# Shaping a minibinder against an SMI1/KNR4 family protein

The starting design is a 69-residue minibinder that lays its second and third helices across strands and loops of an SMI1/KNR4 family protein from Kroppenstedtia.

Target: MNKINWKYDEGLVGEKAVKKTEELLNTRLPEDFKKIATENDCGVPHPGRYSFNDGVMVFGQLFSIDPKRDNNIVEVTRIGRSEHGMSDNIVAFADDPAGNFLCFDYSQLNNGYPAIIFWDHEIEGGDPETICSTFTELLNMFHEDVDEKK

Starting design: MTEFERALQRFMEKHGLKPNYSFYRHMALFVNAGDKEMADEFVRYAFDRKPKFRPHEDDALELLKEFMQ

Here is the predicted structure of the unmutated complex.
């Protein structure tokens, strides 16, 4: 795994808050995600670029795993489901700079881990795109800009 | 709300651009922290991905430069 510096995080999130998030979602979050998210809540990764579909994508910010914090996973997922046609099998855990969502897709499990998908909530009827099989795989895709002059 | 956030809001309204709360949050964070690299990267990415935003990318970068001296 590339070394990721999670910037601008809100600090540690306790186990009780995480269990409440899972209870409100009626879903267990992936263990690899919970490890990172509880230590780096609301964090912005650096490096946070990744290659997908012959383009370079930019990771935005983790949503909060604490249901008492603003912009948390529970609230964002509920809004996605109620207002943007997001399936009940999908949990939004982060955004990109354009306001699109990165989500877990529980209809696509790999050894019990949900796939990572890209969801443009502003495109009605658009199909989500599967990025990779696990959260850890996504983090391993992160890279620096390869332009060595800059 | 900071001076930059107000300026960004006016910019979006002037050009009829759809409200994007996540983008405002990100940009306020980076500008307040003086993180020029992240601010620049997010503007370029966000404005390049949406056709309605794309014509205004250069103006958005110029606005950013006014606040990140």
């Amino acid at each position: 795994m590339n070394k990721i510096n999670w910037k601008y995080d809100e600090g540690l999130v306790g186990e009780k808050a995480v269990k409440k998030t899972e209870e409100l979602l009626n879903t267990r979050l992936p263990e690899d995600f919970k490890k990172i998210a509880t230590e780096n809540d609301c964090g912005v990764p650096h490096p946070g670029r990744y290659s997908f579909n012959d383009g370079v994508m930019v990771f935005g910010q983790l949503f909060s795993i604490d249901p008492k914090r603003d912009n948390n996973i529970v609230e964002v997922t509920r809004i996605g489901r109620s207002e943007h046609g997001m399936s009940d099998n999908i949990v939004a855990f982060a955004d990109d700079p354009a306001g699109n969502f990165l989500c877990f897709d529980y209809s696509q499990l790999n050894n019990g881990y949900p796939a990572i998908i890209f969801w443009d909530h502003e495109i009605e009827g658009g199909d989500p795109e599967t990025i990779c099989s696990t959260f850890t795989e996504l983090l391993n895709m992160f890279h620096e800009d390869v332009d060595e002059k800059k | 709300m900071t001076e930059f956030e107000r300026a960004l809001q006016r910019f979006m309204e002037k050009h009829g651009l759809k409200p994007n709360y996540s983008f405002y949050r990100h940009m306020a964070l980076f500008v307040n922290a003086g993180d020029k690299e992240m601010a620049d990267e997010f503007v370029r990415y966000a404005f390049d991905r949406k056709p309605k935003f794309r014509p205004h990318e250069d103006d958005a970068l110029e606005l950013l430069k006014e606040f990140m001296q």

On helix 2, binder Ser22 and His26 hydrogen-bond to target Asp95, while binder Leu29, Phe30 and Ala33 gather around target Tyr8. On helix 3, binder Phe42, Tyr45 and Ala46 surround target Pro97. All structures and outcomes here reflect a computed view of the interface, with nothing measured at the bench.

## Round 1: L29F and Y45D

Binder Leu29 rests on target Tyr8. Binder Tyr45 lies across target Met57, Val58, Asp96 and Pro97, hydrogen-bonding to Asp96. Under L29F and Y45D, predicted binding is far worse, and the starting design remains the incumbent.

The binder can no longer be placed reliably. Trading a broad ring for a negative charge beside target Asp96 is a plausible cause, though L29F may contribute.

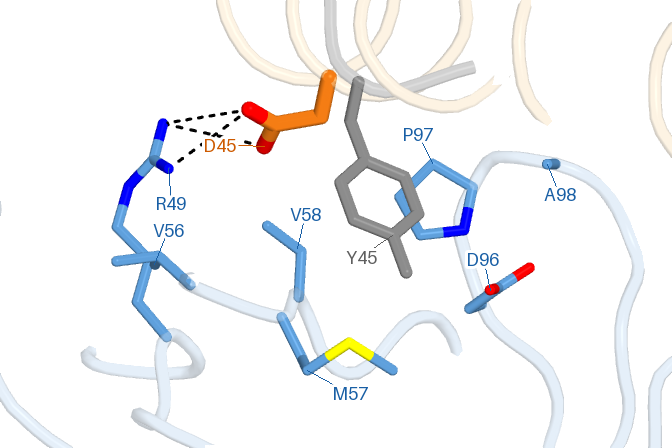
Y45D is shown with the old side chain gray, the new one orange, and target residues including Met57, Val58, Asp96 and Pro97 blue. Each close-up shows one of several predicted models, with close polar atoms joined by dashes; the text goes by what most predictions agree on, which may be fewer bonds.

## Round 2: E37R and F42L

On helix 3, binder Glu37 grazes target His46, and binder Phe42 sits against target Val58, Gly60 and Pro97. If E37R and F42L are introduced, binding is expected to weaken. Neither is kept.

The new arginine only brushes target Arg49, and the leucine retains just Pro97. Binder His26 also loses its hydrogen bond to target Asp95. Leucine probably cannot span the surface that the ring covers.

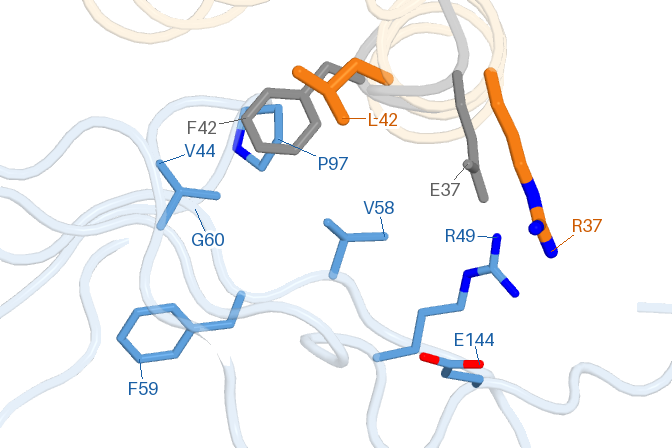
F42L and E37R appear with target Arg49, Val58, Gly60 and Pro97.

## Round 3: S22A and K50I

Binder Ser22 hydrogen-bonds to target Asp95. Binder Lys50, in the loop after helix 3, bonds to the backbone of target Ala98 and forms a salt bridge with target Glu122. Note that S22A with K50I greatly improves predicted affinity, giving a new incumbent.

The alanine skims target Asp95 and Gly99, and the isoleucine rests on Ala98. Binder Arg49 moves from target Met57 to Phe118 and pairs with Asp120. Nonpolar side chains cost less to withdraw from water, which may help, but the edits' contributions cannot be separated.

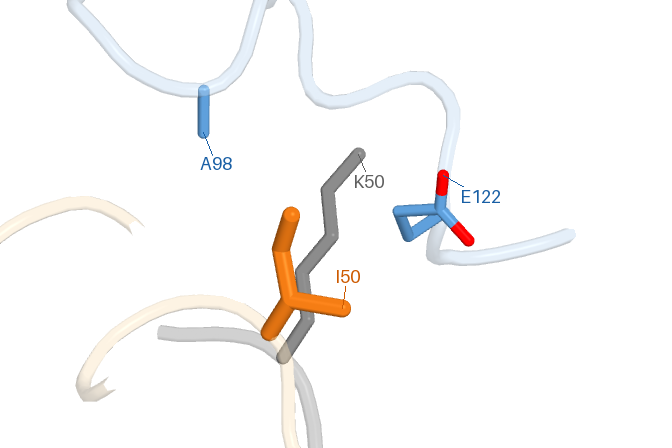
K50I is shown beside target Ala98 and Glu122.

## Round 4: R25E and E41M

In the incumbent, Arg25 on helix 2 forms a salt bridge with target Asp95. Binder Glu41, on helix 3, forms another with target Arg49 and leans on Val58. Under R25E and E41M, modelled binding is worse, so both are dropped.

The new glutamate hydrogen-bonds to target Asn71, while the methionine preserves the packing at position 41. Both salt bridges disappear, and repulsion between binder Glu25 and target Asp95 may add to the cost.

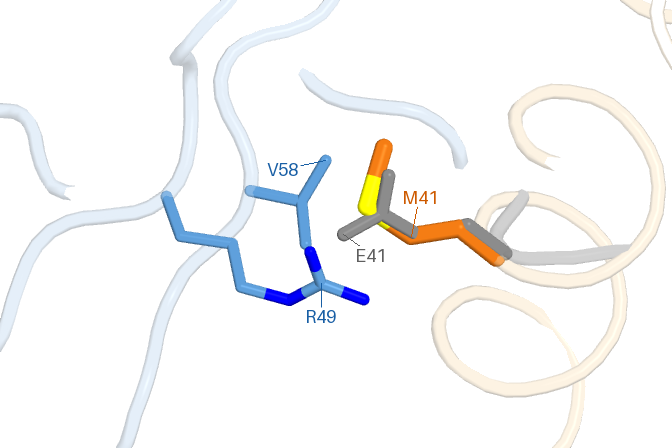
E41M is drawn with target Arg49 and Val58.

## Round 5: F23L and E41D

Binder Phe23, on helix 2, lightly touches target Pro97, while binder Glu41 meets target Arg49 and Val58. If F23L and E41D are introduced, binding is predicted to stay about the same. The incumbent stands.

The leucine keeps the light contact. The shorter aspartate retains the salt bridge but gives up the packing, suggesting that glutamate's packing adds little.

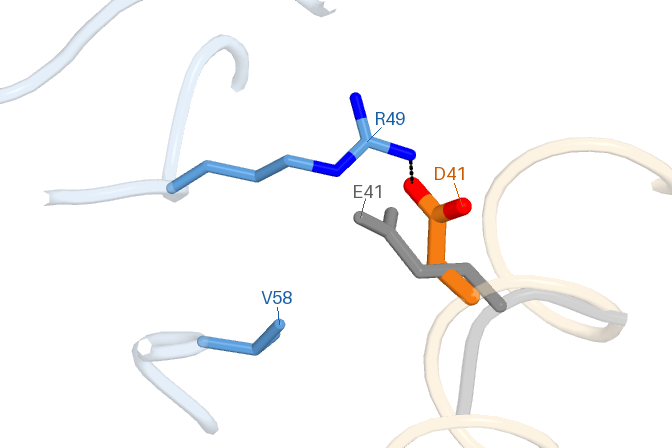
E41D appears beside target Arg49 and Val58.

## Round 6: A22N and R49S

Binder Ala22 lies just within reach of target Asp95 and Gly99. Binder Arg49 rests on target Ala98 and Phe118 and pairs with Asp120. Together, A22N and R49S sharply weaken predicted affinity and are discarded.

The asparagine hydrogen-bonds to target Asn71 and Asp95, but binder His26 loses its own Asp95 bond. The serine scarcely reaches target Ala98. The new bonds apparently cannot repay these losses.

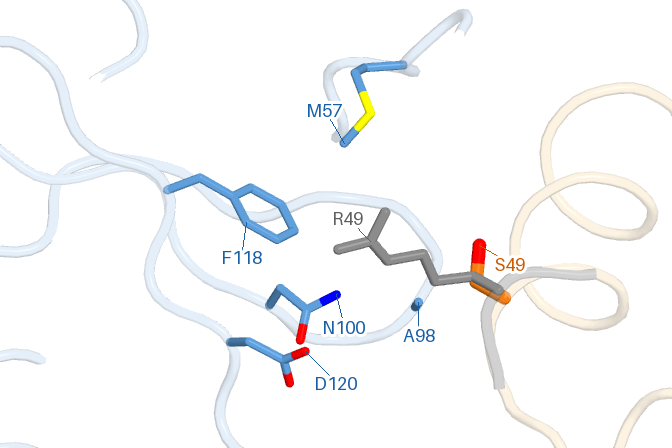
R49S is shown with target Ala98, Phe118 and Asp120.

## Round 7: E41Y and R49I

Binder Glu41 pairs with target Arg49, and the binder's own Arg49 pairs with target Asp120. Under E41Y and R49I, computed binding is worse, and the incumbent is retained.

The tyrosine lies against target Arg49 and Val58, hydrogen-bonding to the former. The isoleucine merely grazes target Ala98, so lost reach to Phe118 and Asp120 seems the likelier cause.

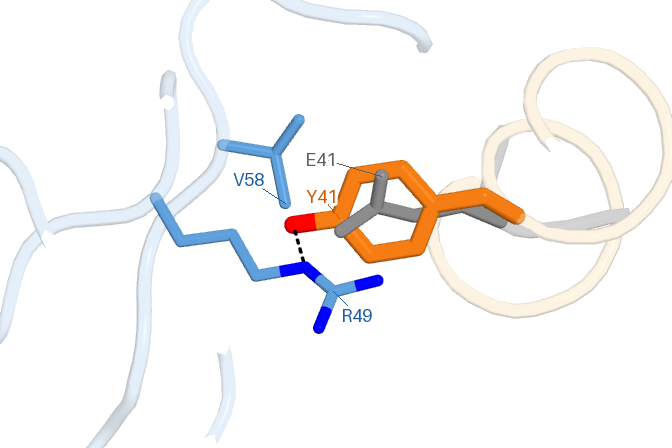
E41Y is drawn beside target Arg49 and Val58.

## Round 8: F42M and Y45L

The rings of binder Phe42 and Tyr45, a helical turn apart, both cover target Val58 and Pro97. If F42M and Y45L are introduced, binding is expected to weaken greatly. Neither carries forward.

No dependable bound arrangement emerges, so new contacts cannot be read. Removing both rings may deprive helix 3 of the surface that seats it.

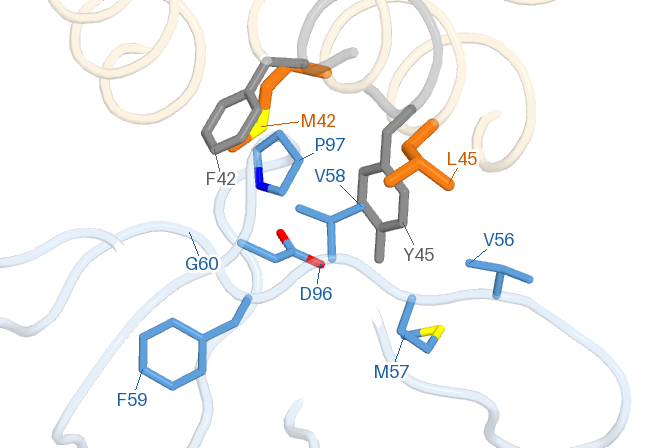
Y45L and F42M appear with target Met57, Val58, Gly60, Asp96 and Pro97.

## Round 9: F42M and Y45F

Besides their shared contacts, binder Phe42 reaches target Gly60 and binder Tyr45 hydrogen-bonds to target Asp96. Note that F42M with Y45F greatly lowers predicted affinity, leaving the incumbent in place.

The methionine keeps target Val58 and Pro97 but loses Gly60. The phenylalanine retains tyrosine's packing and adds target Ala98, yet has no hydroxyl for Asp96. That bond may matter considerably, although F42M could also explain the decline.

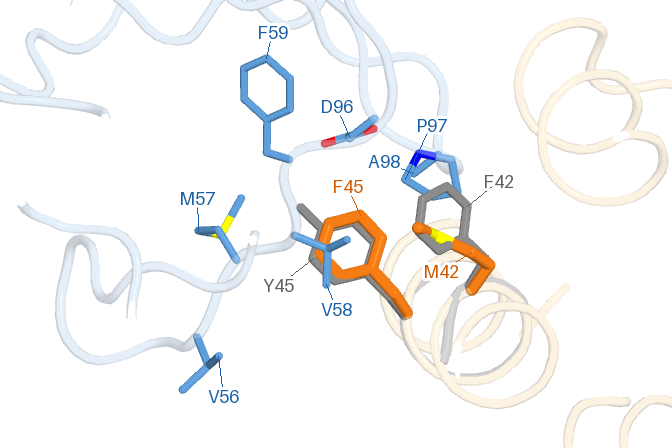
Y45F and F42M are shown with target Met57, Val58, Asp96, Pro97 and Ala98.

## Round 10: A22E and A46L

Binder Ala22 borders target Asp95 and Gly99, while binder Ala46 nestles against target Pro97 and Ala98. Under A22E and A46L, predicted binding is much worse, and both are set aside.

The glutamate gains no contact and may be repelled by target Asp95. The leucine keeps only Ala98, while binder His26 and Ile50 lose packing on the same target loop, hinting at crowding.

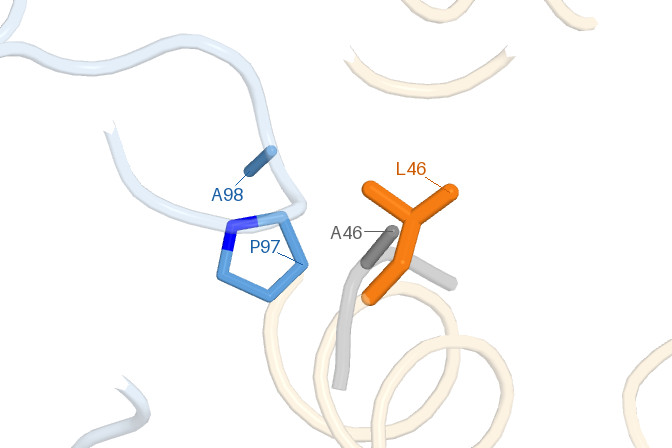
A46L is drawn with target Pro97 and Ala98.

## Round 11: R25Y and R49K

Binder Arg25 and Arg49 form salt bridges with target Asp95 and Asp120, respectively. If R25Y and R49K are introduced, modelled binding weakens sharply. The incumbent stays.

The tyrosine only skims target Gln61. The lysine still lies on target Ala98 and Phe118 but misses Asp120. Charge alone seems insufficient there, perhaps because lysine lacks arginine's reach and forked hydrogen-bonding tip, though either edit could dominate.

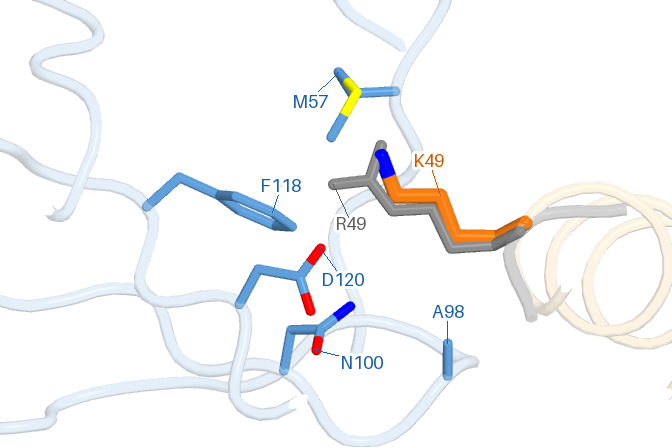
R49K appears with target Ala98, Phe118 and Asp120.

## Round 12: E41I and F42Y

Binder Glu41 contacts target Arg49 and Val58, and its neighbour Phe42 covers target Val58, Gly60 and Pro97. The pairing of E41I and F42Y weakens predicted affinity and is not kept.

The isoleucine preserves the packing without the salt bridge. The tyrosine bonds to the backbone of target Gly60 but packs only against Pro97. Accommodating its hydroxyl may pull the ring off Val58.

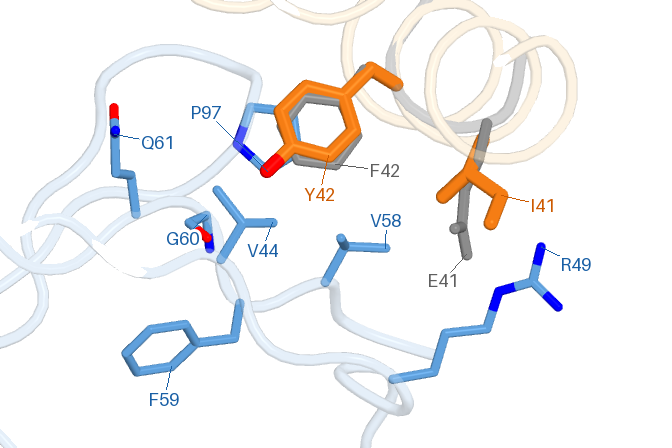
F42Y and E41I are shown with target Arg49, Val58, Gly60 and Pro97.

## Round 13: A46V and D48R

On helix 3, binder Ala46 touches target Pro97 and Ala98, whereas binder Asp48 has no lasting target partner. Under A46V and D48R, predicted binding is better, and this design becomes the incumbent.

The valine keeps both contacts, although binder Ile50 slips off target Ala98. Valine may fill the space more snugly than alanine without leucine's bulk. The arginine finds no steady partner, but an indirect effect of its charge remains possible.

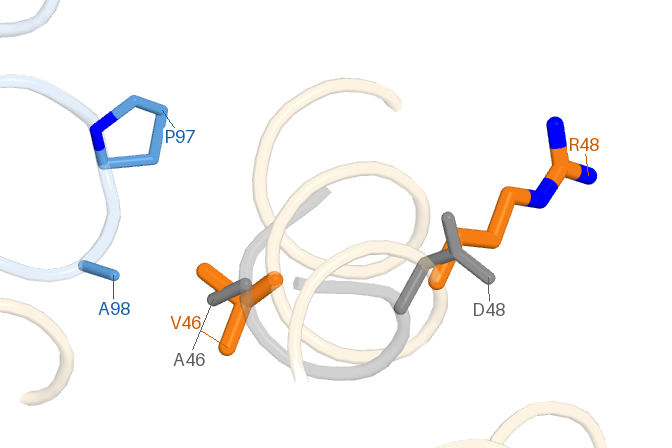
A46V and D48R are drawn with target Pro97 and Ala98.

## Round 14: N20P and M38Q

Binder Asn20, in the loop before helix 2, hydrogen-bonds to the backbone of target Ala98. Binder Met38, on helix 3, brushes target Lys7, Val44 and His46. If N20P and M38Q are introduced, binding is predicted to weaken. Both are dropped.

The proline rests on target Ala98 and the glutamine on target Val44. Proline cannot donate a hydrogen bond, which may account for the loss.

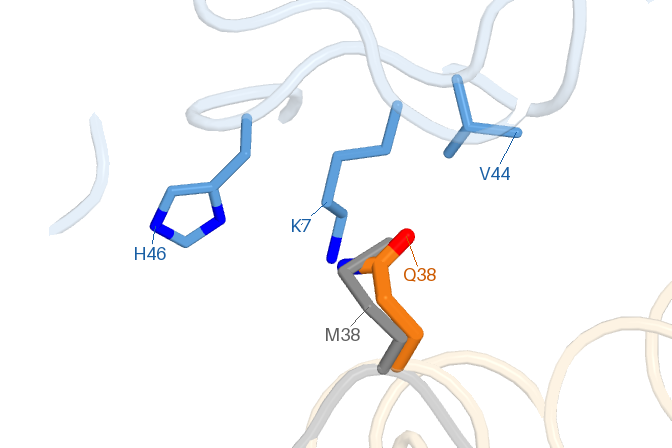
M38Q appears beside target Lys7, Val44 and His46.

## Round 15: Q9R and M38Q

Binder Gln9, on helix 1, makes no persistent target contact, and binder Met38 lies loosely by target Lys7, Val44 and His46. Note that Q9R with M38Q leaves predicted affinity essentially as it is. The incumbent holds.

The arginine stays unengaged, and the new glutamine hydrogen-bonds to target Lys7. M38Q thus looks roughly neutral, pointing to N20P as the liability in the previous round.

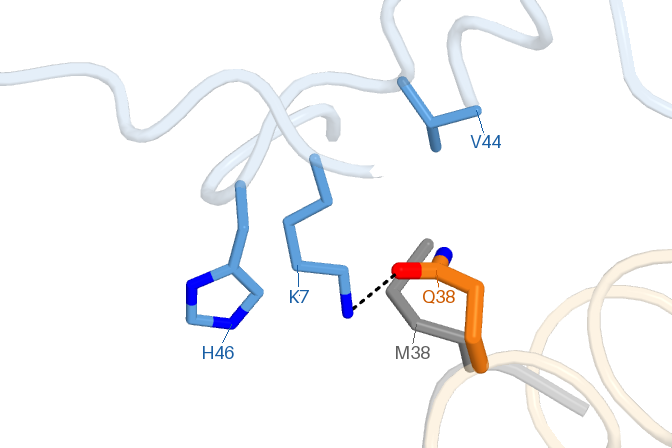
M38Q is shown with target Lys7, Val44 and His46.

## Round 16: F30A and E41I

Binder Phe30, on helix 2, lies against target Tyr8 and Val44. Binder Glu41 pairs with target Arg49 and touches Val58. Under F30A and E41I, computed binding is better, and both join the incumbent.

The alanine hardly reaches target Tyr8, while the isoleucine rests on target Arg49 and Val58. Binder Phe23 gains a backbone hydrogen bond with target Pro97, and binder Arg25 bonds to target Gln61. Binder His26 meets target Gly60 but loses its bonds to Asp95 and Asp96. Removing the ring may let helix 2 resettle, though neither edit is tested alone.

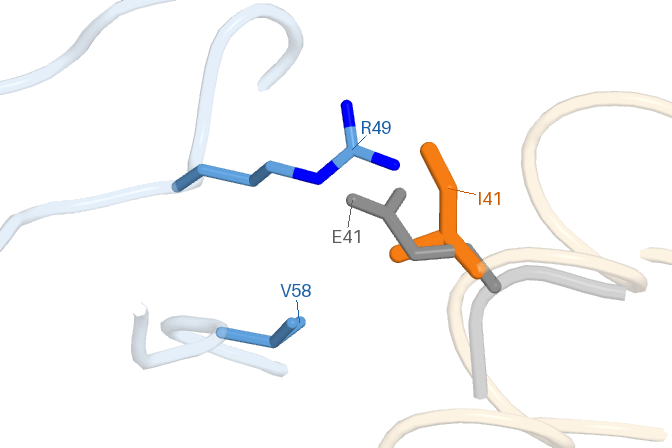
E41I is drawn with target Arg49 and Val58.

## What the target wants

The best design carries S22A, F30A, E41I, A46V, D48R and K50I. It is predicted to bind far better than the start, with a confidently modelled interface.

Final design: MTEFERALQRFMEKHGLKPNYAFYRHMALAVNAGDKEMADIFVRYVFRRIPKFRPHEDDALELLKEFMQ

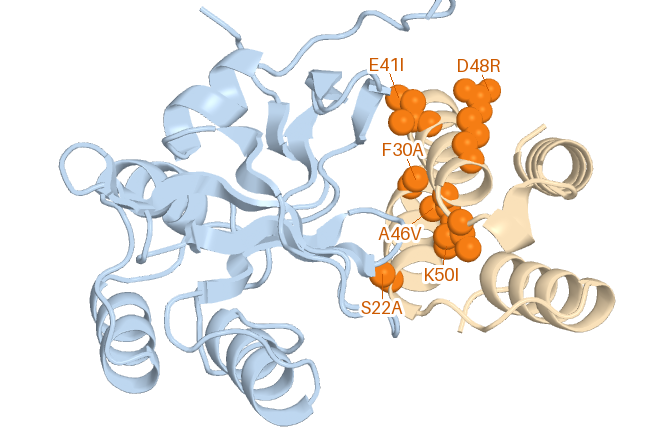
The final complex shows the target in pale blue and the binder in pale orange, with side chains that differ from the start as orange spheres.

The predictions favor a binder that surrounds the target's Asp95 to Ala98 stretch and covers nearby Val58. Because edits come in pairs, individual preferences are inferences. Binder helix 3 does best with phenylalanine at 42, tyrosine at 45 bonding to target Asp96, compact valine at 46, and arginine at 49 reaching target Phe118. Nonpolar isoleucine can replace the salt bridges at binder positions 41 and 50.

In and before binder helix 2, the favored residues are asparagine at 20 for the backbone of target Ala98, small alanines at 22 and 30, and arginine at 25 for target Asp95. Binder His26 also lies against that central stretch, and binder Asp35 holds target Lys7 and Tyr8, though neither is varied.

The predictions disfavor acidic side chains facing target Asp95 or Asp96, changes to either ring at binder positions 42 and 45, leucine's bulk at 46, proline at 20, and replacement of the arginines at 25 and 49.